# A minibinder for a helix and its surroundings on phosphate butyryltransferase

The binder covers a patch of phosphate butyryltransferase centered on a helix, with a tyrosine-bearing strand on one side and a polar loop on the other. It is a 69-residue minibinder that lays its second and third helices across this surface. All structures here are generated by a model, and every effect on binding is computed from them rather than measured.

Target sequence: MEKFEEIYKRAQTLPIVPRIAVVVPDRHSLEAIEEAVDLGLATAAFFMTTATEQYILDKVRSSAFSYYVLDSVEEAAEYAVAACSASECHMLMKGNLDSSVLLRAVLQKDSGLTEGKLLTHLAWLEMPSYHKLFIVTDGGMIPHPDLEEKEEILQHAVDYSHRLGLKEPKIAVLAAAEKVNPKLKETTDAAYLKDQAASGKYGSCIVEGPISFDLAYMPGAAEVKGYHSPVAGDADVLLVPDLVSGNLLAKALVYGGGGEMAGLIVGARVPILLISRSASAKEKMNTIALAVVLTQTPDEKELR

Starting binder: MTALEKYDAKYLAGEVLTEQEMVELLKAYIDAYKALFAAGRTSPQLRRLHDRRLELYQAHVRRRDEARR

Predicted complex (target, then binder):
């Protein structure tokens, strides 16, 4: 996949139109849903409260959308999670509520959506300066991942790359430099992940690390530094050392580098869409289209 | 009449549930999975109750979707 446009086209050809559980809709989420429906990407079920704005109530009630009216934001989140666990809905979208309220409902052990896996954030980026889509992870969920958490972050990136049809993702475990330094945990963790990947632990992927951003991203940089790796200049995944580095990198690429992004939270039975109210209409549609494709593709074994 | 009995009967009668009735049925499913979790997920009886409510909810969802086509 080189551009989000290809994801849109793929999403529109899929045989099943998934349903998005929209928790506490607002005007922005309703507009995004209406556009997705017009494009044939998805349908929706709205989990509203008694405080929902009248114009939203009127629009939803006059439509073919399913909806539920609950007494509180917490109940709306709980019922939306239950509808996902019951397979009525295939993805979960945050509307006008605190993300912590929604994630708390997802993470309850009795929710039916947790699979004992870590929830991680995957950000796909399209950059004018890069030849294909790539992932930055984890810039949204895990503040200071330990080694086991980094393995789960890596595994999610591999699994979701496979779901998009990328059979052998090239994974750059980022650090500031390429040398292993025992005093720098991000470099020793990167070396460990590389060794485990070479033994087949994470399935079909190529892991390189520690590696700098310029080596992972810029084709010419490898020749200048005399660096040799199939990942250099061709990374599909940038695995960052911590949340702050990933968050800042993704935002710098979008706002400074003219990139476009689609971010998903994964690790539950359904993807979770936390789309910013300030997100462009294009970012919202990129995110929905990506989630549609990912919910309908088989696991890595079935893609092979 | 329990929610399970009520919505079994409505399903057999061929009814399409209102939005308020769907809320009530989904609550019954939520209550069942909370009861199963509170018992440590080891009760076969609570697992069976959970599964029955899940199936009934899914059946009514399918009927609603079919009626809208």
């Amino acid at each position: 996949m080189e551009k989000f446009e290809e994801i849109y086209k793929r999403a529109q050809t899929l045989p099943i139109v998934p349903r998005i559980a929209v928790v506490v809709p607002d005007r922005h989420s309703l507009e995004a849903i209406e556009e997705a429906v017009d494009l044939g990407l998805a349908t929706a079920a709205f989990f509203m409260t008694t405080a929902t704005e009248q114009y939203i109530l009127d629009k939803v009630r006059s439509s073919a959308f399913s909806y539920y009216v609950l007494d509180s934001v917490e109940e709306a989140a709980e019922y939306a999670v239950a509808a996902c666990s019951a397979s009525e809905c295939h993805m979960l979208m945050k509307g006008n509520l605190d993300s912590s309220v929604l994630l708390r409902a997802v993470l309850q052990k009795d929710s039916g959506l947790t699979e004992g896996k870590l929830l991680t954030h995957l950000a796909w980026l399209e950059m004018p300066s890069y030849h294909k889509l790539f992932i930055v992870t984890d810039g949204g969920m895990i503040p200071h991942p330990d080694l086991e958490e980094k393995e789960e972050i890596l595994q999610h990136a591999v699994d979701y790359s496979h779901r998009l049809g990328l059979k052998e993702p090239k994974i750059a475990v980022l650090a500031a430099a390429e040398k292993v330094n025992p005093k720098l945990k991000e470099t020793t963790d990167a070396a460990y992940l590389k060794d485990q990947a070479a033994s087949g632990k994470y399935g079909s992927c190529i892991v390189e690390g520690p590696i700098s951003f310029d080596l992972a991203y810029m084709p010419g940089a490898a020749e200048v530094k005399g660096y040799h790796s199939p990942v250099a200049g061709d990374a599909d995944v940038l695995l960052v050392p911590d949340l702050v580095s990933g968050n800042l990198l993704a935002k710098a690429l979008v706002y400074g580098g003219g990139g476009e992004m689609a971010g998903l939270i994964v690790g539950a039975r359904v993807p979770i869409l936390l789309i910013s109210r300030s997100a462009s209409a294009k970012e919202k549609m990129n995110t929905i289209a990506l989630a549609v494709v990912l919910t309908q593709t088989p696991d890595e074994k079935e893609l092979r | 009449m329990t929610a399970l009995e009520k919505y079994d009967a409505k399903y057999l009668a061929g009814e399409v549930l209102t939005e308020q009735e769907m809320v009530e049925l989904l609550k019954a499913y939520i209550d069942a999975y909370k009861a199963l979790f509170a018992a440590g997920r080891t009760s076969p009886q609570l697992r069976r109750l959970h599964d029955r409510r899940l199936e009934l909810y899914q059946a009514h969802v399918r009927r609603r979707d079919e009626a809208r086509r």

The target's helix presents Glu78, Tyr79, Ala82 and Ala86, with Glu88 just past its end. The strand contributes Ser66 through Val69, and the loop Lys109 through Gly112. Each mutant is built from the best design so far and compared with it.

## Beside the polar loop

The first mutant, L36Y+F37Y, alters the binder's second helix. Leu36 has no consistent contact with the target, while Phe37 rests against the target's Lys109 and Asp110.

This mutant is predicted to bind far better, and both mutations are carried forward. Tyr37 has the same partners as the phenylalanine, and Tyr36 still finds no steady one. The contacts do not explain the gain, and this comparison cannot assign it to either mutation.

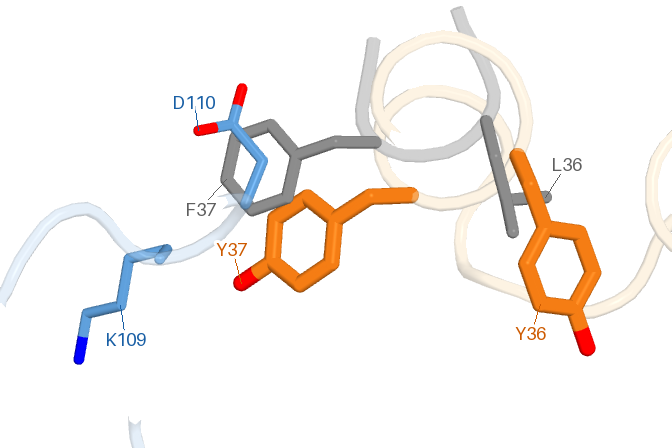
L36Y+F37Y beside the target's Lys109 and Asp110, with old side chains in gray, new ones in orange and target residues in blue. Only one of the repeated predictions is pictured each time, with dashes for its possible hydrogen bonds; the text counts only contacts that most of the models share.

Y33R replaces a binder tyrosine that lies against Asp110, Ser111 and Gly112 of the target's loop.

The result is expected to be a stronger binder and becomes the best design so far. Arg33 stays against Ser111 and forms hydrogen bonds to the backbone of Asp110 and Ser111. Loops often leave backbone carbonyls exposed, so a long side chain ending in hydrogen-bond donors probably suits this spot better than a ring does.

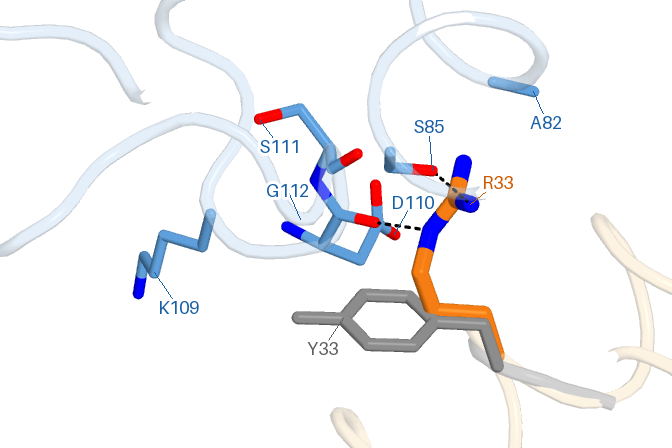
Y33R with the target's Ala82, Ser85 and the loop from Lys109 to Gly112.

## Around the target's Tyr79

K27W puts a tryptophan where the binder's Lys27 lies along the target's Tyr79.

Predicted binding is far worse, so lysine stays. Trp27 also touches Tyr79, leaving no obvious cause among the contacts. A bulky, rigid ring may fit less easily than a flexible chain, or the positive charge may be useful near the target's Glu78.

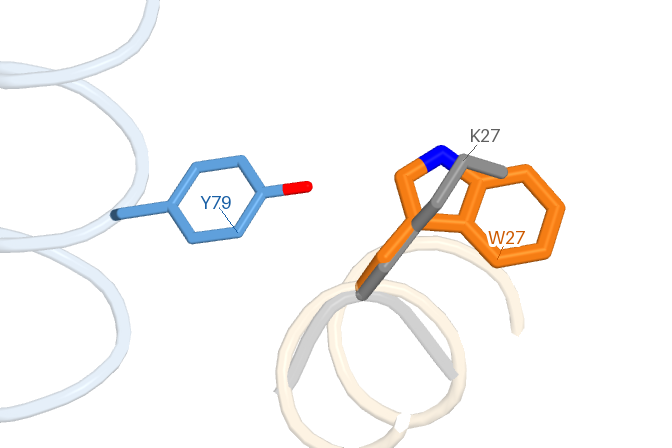
K27W next to the target's Tyr79.

L26F+R33Q changes two binder positions. Leu26 nestles among the target's Tyr68, Tyr79 and Ala82, and Arg33 bonds to the loop backbone.

This pair is expected to make a much weaker binder and is dropped. Phe26 keeps Tyr79 but exchanges its other partners for the target's Phe47 and Ala83, while Gln33 leaves the loop to hydrogen-bond with Ser85. Among other shifts, the binder's Tyr37 loses the target's Lys109, its Tyr57 loses a hydrogen bond to Glu88, and its Glu19 gains a salt bridge to the target's Arg61. The larger ring may change how the helix sits while the shorter glutamine releases the loop, but their effects cannot be separated.

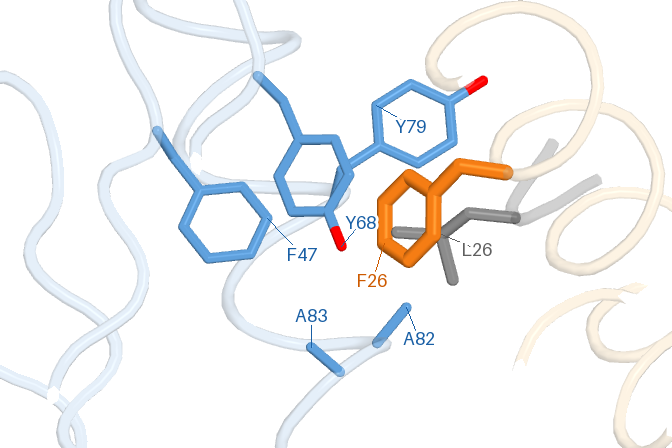
L26F among the target's Phe47, Tyr68, Tyr79, Ala82 and Ala83.

L26I keeps the size of the leucine that touches the target's Tyr68, Tyr79 and Ala82, but moves its branch nearer the backbone.

The mutant is predicted to bind about as well, and Leu26 is retained. Ile26 reaches both tyrosines but not Ala82. The binder's Met22 gains contact with the target's Tyr68, while its Tyr57 loses a hydrogen bond to that residue. The site seems to tolerate either aliphatic shape at this size.

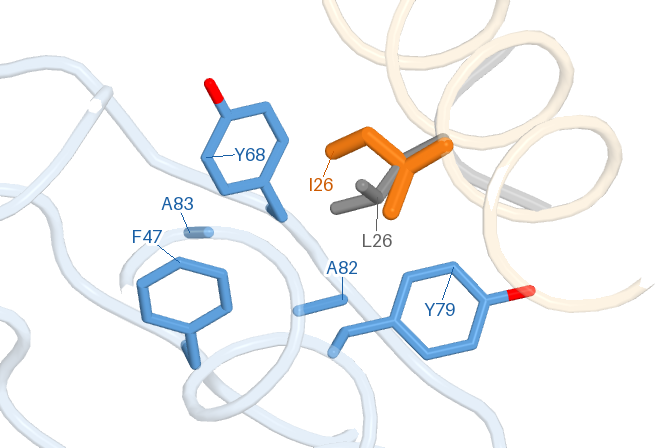
L26I with the target's Phe47, Tyr68, Tyr79, Ala82 and Ala83.

## The strand side and the loop side

R68K sits near the end of the binder's third helix, where Arg68 hydrogen-bonds to the target's Ser66 and the backbone of Phe65.

Predicted binding is essentially unchanged, and arginine remains. Lys68 keeps the backbone bond and gives up Ser66, which suggests that this bond to the serine adds little.

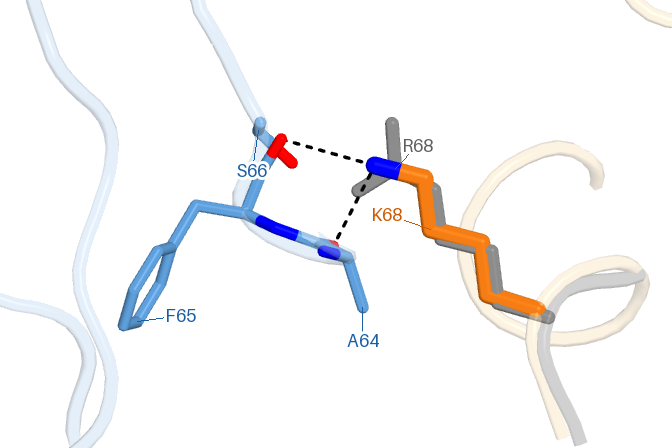
R68K beside the target's Ala64, Phe65 and Ser66.

Y37F removes the hydroxyl from the binder ring that leans on the target's Lys109 and Asp110, restoring the starting residue.

It is expected to be an equally good binder, or nearly so, and Tyr37 stays. Phe37 touches the same residues, so the hydroxyl appears dispensable. This hints that Tyr36 matters to the first mutant's gain, although Arg33 is now present and L36Y is never tested alone.

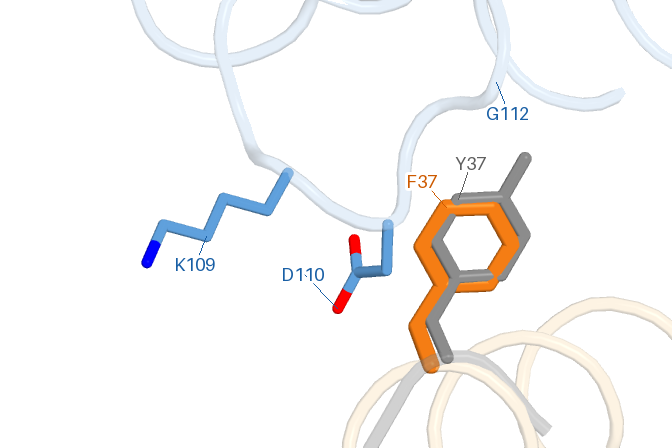
Y37F beside the target's Lys109, Asp110 and Gly112.

Y57N+R68I lies wholly in the third helix. The binder's Tyr57 covers the target's Ala86 and Glu88 and hydrogen-bonds to Tyr68 and Glu88, while its Arg68 bonds to Ser66 and the Phe65 backbone.

The mutant is predicted to bind far worse, and neither mutation is kept. Asn57 only grazes Ala86 and Glu88, and Ile68 trades the hydrogen bonds for contact with the target's Ala64. Asparagine is probably too short to link the target's helix and strand as tyrosine does, but losing the charge and bonds of Arg68 may also contribute.

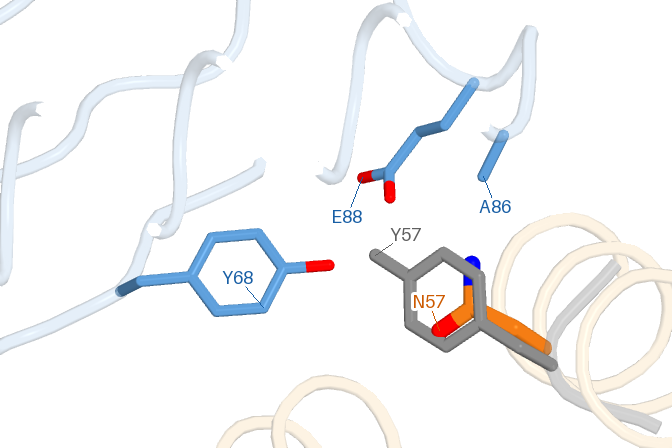
Y57N with the target's Tyr68, Ala86 and Glu88.

Y37F+D65E combines the ring change beside the target's Lys109 and Asp110 with a longer acid in place of the binder's Asp65, which forms a salt bridge with the target's Arg19.

A weaker binder is expected, so the best design so far stands. Phe37 keeps its contacts, and Glu65 still pairs with Arg19 but now approaches the target's negative Glu88. The binder's neighboring Arg64 moves away from Arg19 and loses its hydrogen bonds to the target's Ser66 and Tyr68. Since Y37F alone changes little, D65E is the likely cause: its extra length may bring like charges together and upset the polar network.

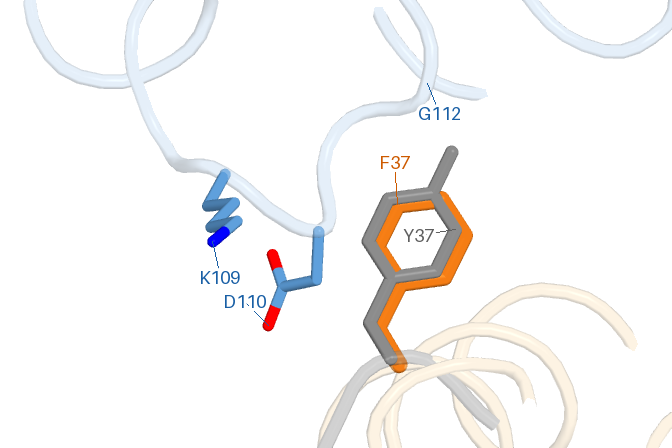
The Y37F mutation of this pair, with the target's Lys109, Asp110 and Gly112.

E19D+K34I changes well-separated positions on the second helix. The binder's Glu19 touches and hydrogen-bonds to the target's Tyr67, while its Lys34 forms a salt bridge with Glu78 and lies against Asp110.

This mutant is predicted to bind worse and is set aside. Asp19 preserves both interactions with Tyr67, whereas Ile34 touches Asp110 but cannot pair with Glu78. The missing salt bridge is a plausible cause, though neither mutation is tested separately.

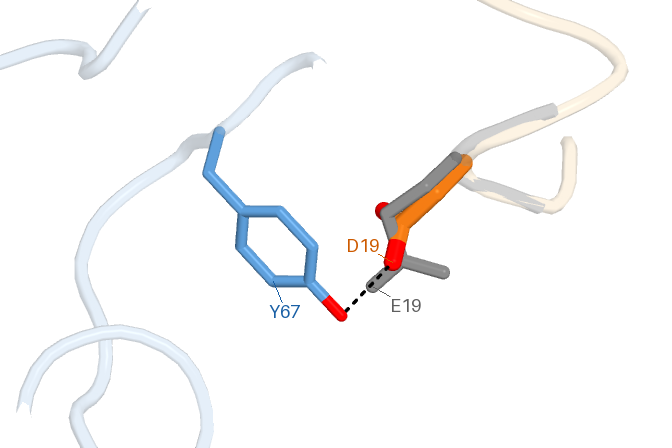
E19D next to the target's Tyr67.

R33F+Y37F places two phenylalanines by the target's loop, where Arg33 bonds to the backbone of Asp110 and Ser111 and Tyr37 meets Lys109 and Asp110.

The prediction is for weaker binding, and both mutations are discarded. Phe37 keeps the same partners. Phe33 lies against Asp110, Ser111 and Gly112 like the starting tyrosine, without the backbone bonds. With Y37F roughly neutral alone, the loss points to position 33 and supports the idea that this loop prefers a donor that reaches its backbone.

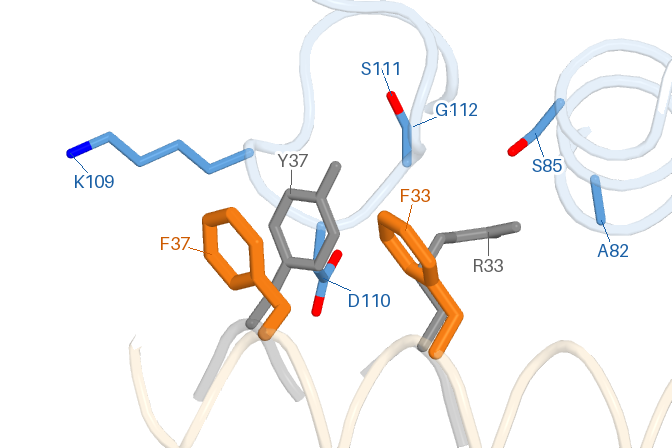
R33F+Y37F with the target's Ala82, Ser85 and the loop from Lys109 to Gly112.

## Along the target's helix

K27R exchanges one positive side chain for another where the binder's Lys27 meets the target's Tyr79.

The mutant is predicted to bind much the same, so Lys27 is kept. Arg27 stays against Tyr79, hydrogen-bonds to it and adds a salt bridge with the target's Glu78. Such bonds may only repay the cost of shedding water and fixing a flexible chain in place. Taken with K27W, this suggests that the position suits a flexible, positive residue.

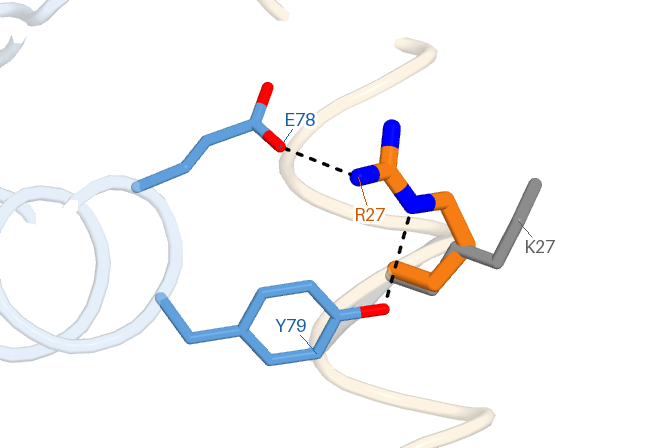
K27R beside the target's Glu78 and Tyr79.

I30K introduces a charge where the binder's Ile30 sits against Glu78, Tyr79 and Ala82 of the target's helix.

It is expected to be a far weaker binder, and isoleucine stays. Lys30 makes no lasting contact, and the whole binder shifts on the target. Its Lys34 loses the salt bridge to Glu78, and its Arg68 loses the bond to Ser66. Despite the nearby acid, this position probably needs a nonpolar side chain, since burying a charge between the helices is costly.

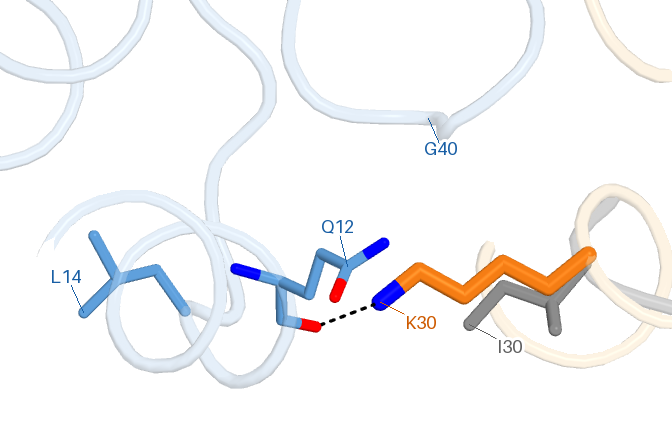
I30K with the old binder overlaid on the new pose, showing the target's Gln12, Leu14 and Gly40.

V23L+K34H enlarges the binder's Val23, which touches the target's Tyr68, and replaces the lysine that pairs with Glu78 and contacts Asp110.

Binding is predicted to be worse, and the pair is not adopted. Leu23 extends its reach to the target's Leu70 and Tyr79, while His34 keeps Asp110 but offers Glu78 a hydrogen bond instead of a salt bridge. The binder's Arg33 gains contact with Gly112, and its Arg64 loses a bond to Tyr68. Histidine is mostly uncharged at neutral pH, so lost charge could explain both this mutant and the one containing K34I, although Leu23 may share responsibility here.

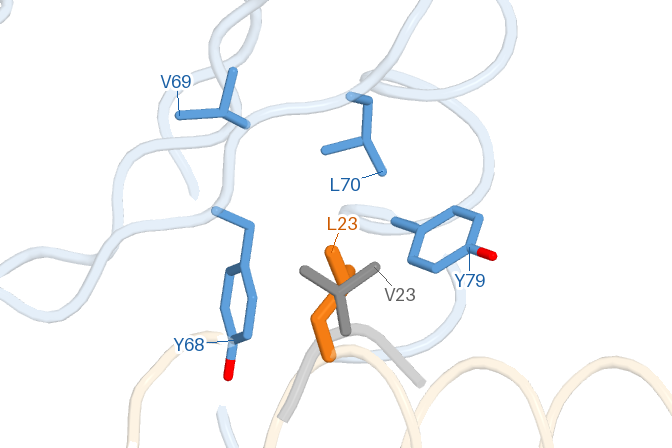
V23L among the target's Tyr68, Val69, Leu70 and Tyr79.

## The whole interface

The best design overall is L36Y+F37Y+Y33R. It is predicted to bind far better than the starting binder, and its interface is modelled with confidence.

Final binder: MTALEKYDAKYLAGEVLTEQEMVELLKAYIDARKAYYAAGRTSPQLRRLHDRRLELYQAHVRRRDEARR

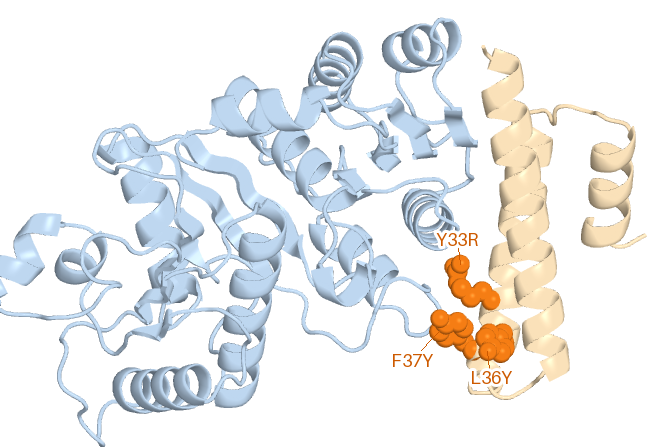
The final complex, with the target in pale blue, the binder in pale orange and the side chains from L36Y+F37Y+Y33R as orange spheres.

Over the target's helix, the predictions favor a nonpolar center, with isoleucine at binder position 30 and leucine or isoleucine at 26, flanked by lysine or arginine at 27. By the loop they favor Arg33, which reaches the backbone, and accept either tyrosine or phenylalanine at 37. Tyr36 is worth keeping, though its role is unexplained. On the strand side, the shorter acid Asp65 appears to be the better partner for the target's Arg19. Evidence from paired mutations also supports keeping Lys34 opposite the target's Glu78 and Tyr57 between its helix and strand, while binder position 68 accepts arginine or lysine.

The clearest things to avoid are lysine at 30 and tryptophan at 27, followed by an aromatic ring at 33, glutamate at 65 and, less certainly, phenylalanine at 26. Extra contacts do not by themselves improve predicted binding, which seems to depend more on matching each side chain's length, shape and charge to its site.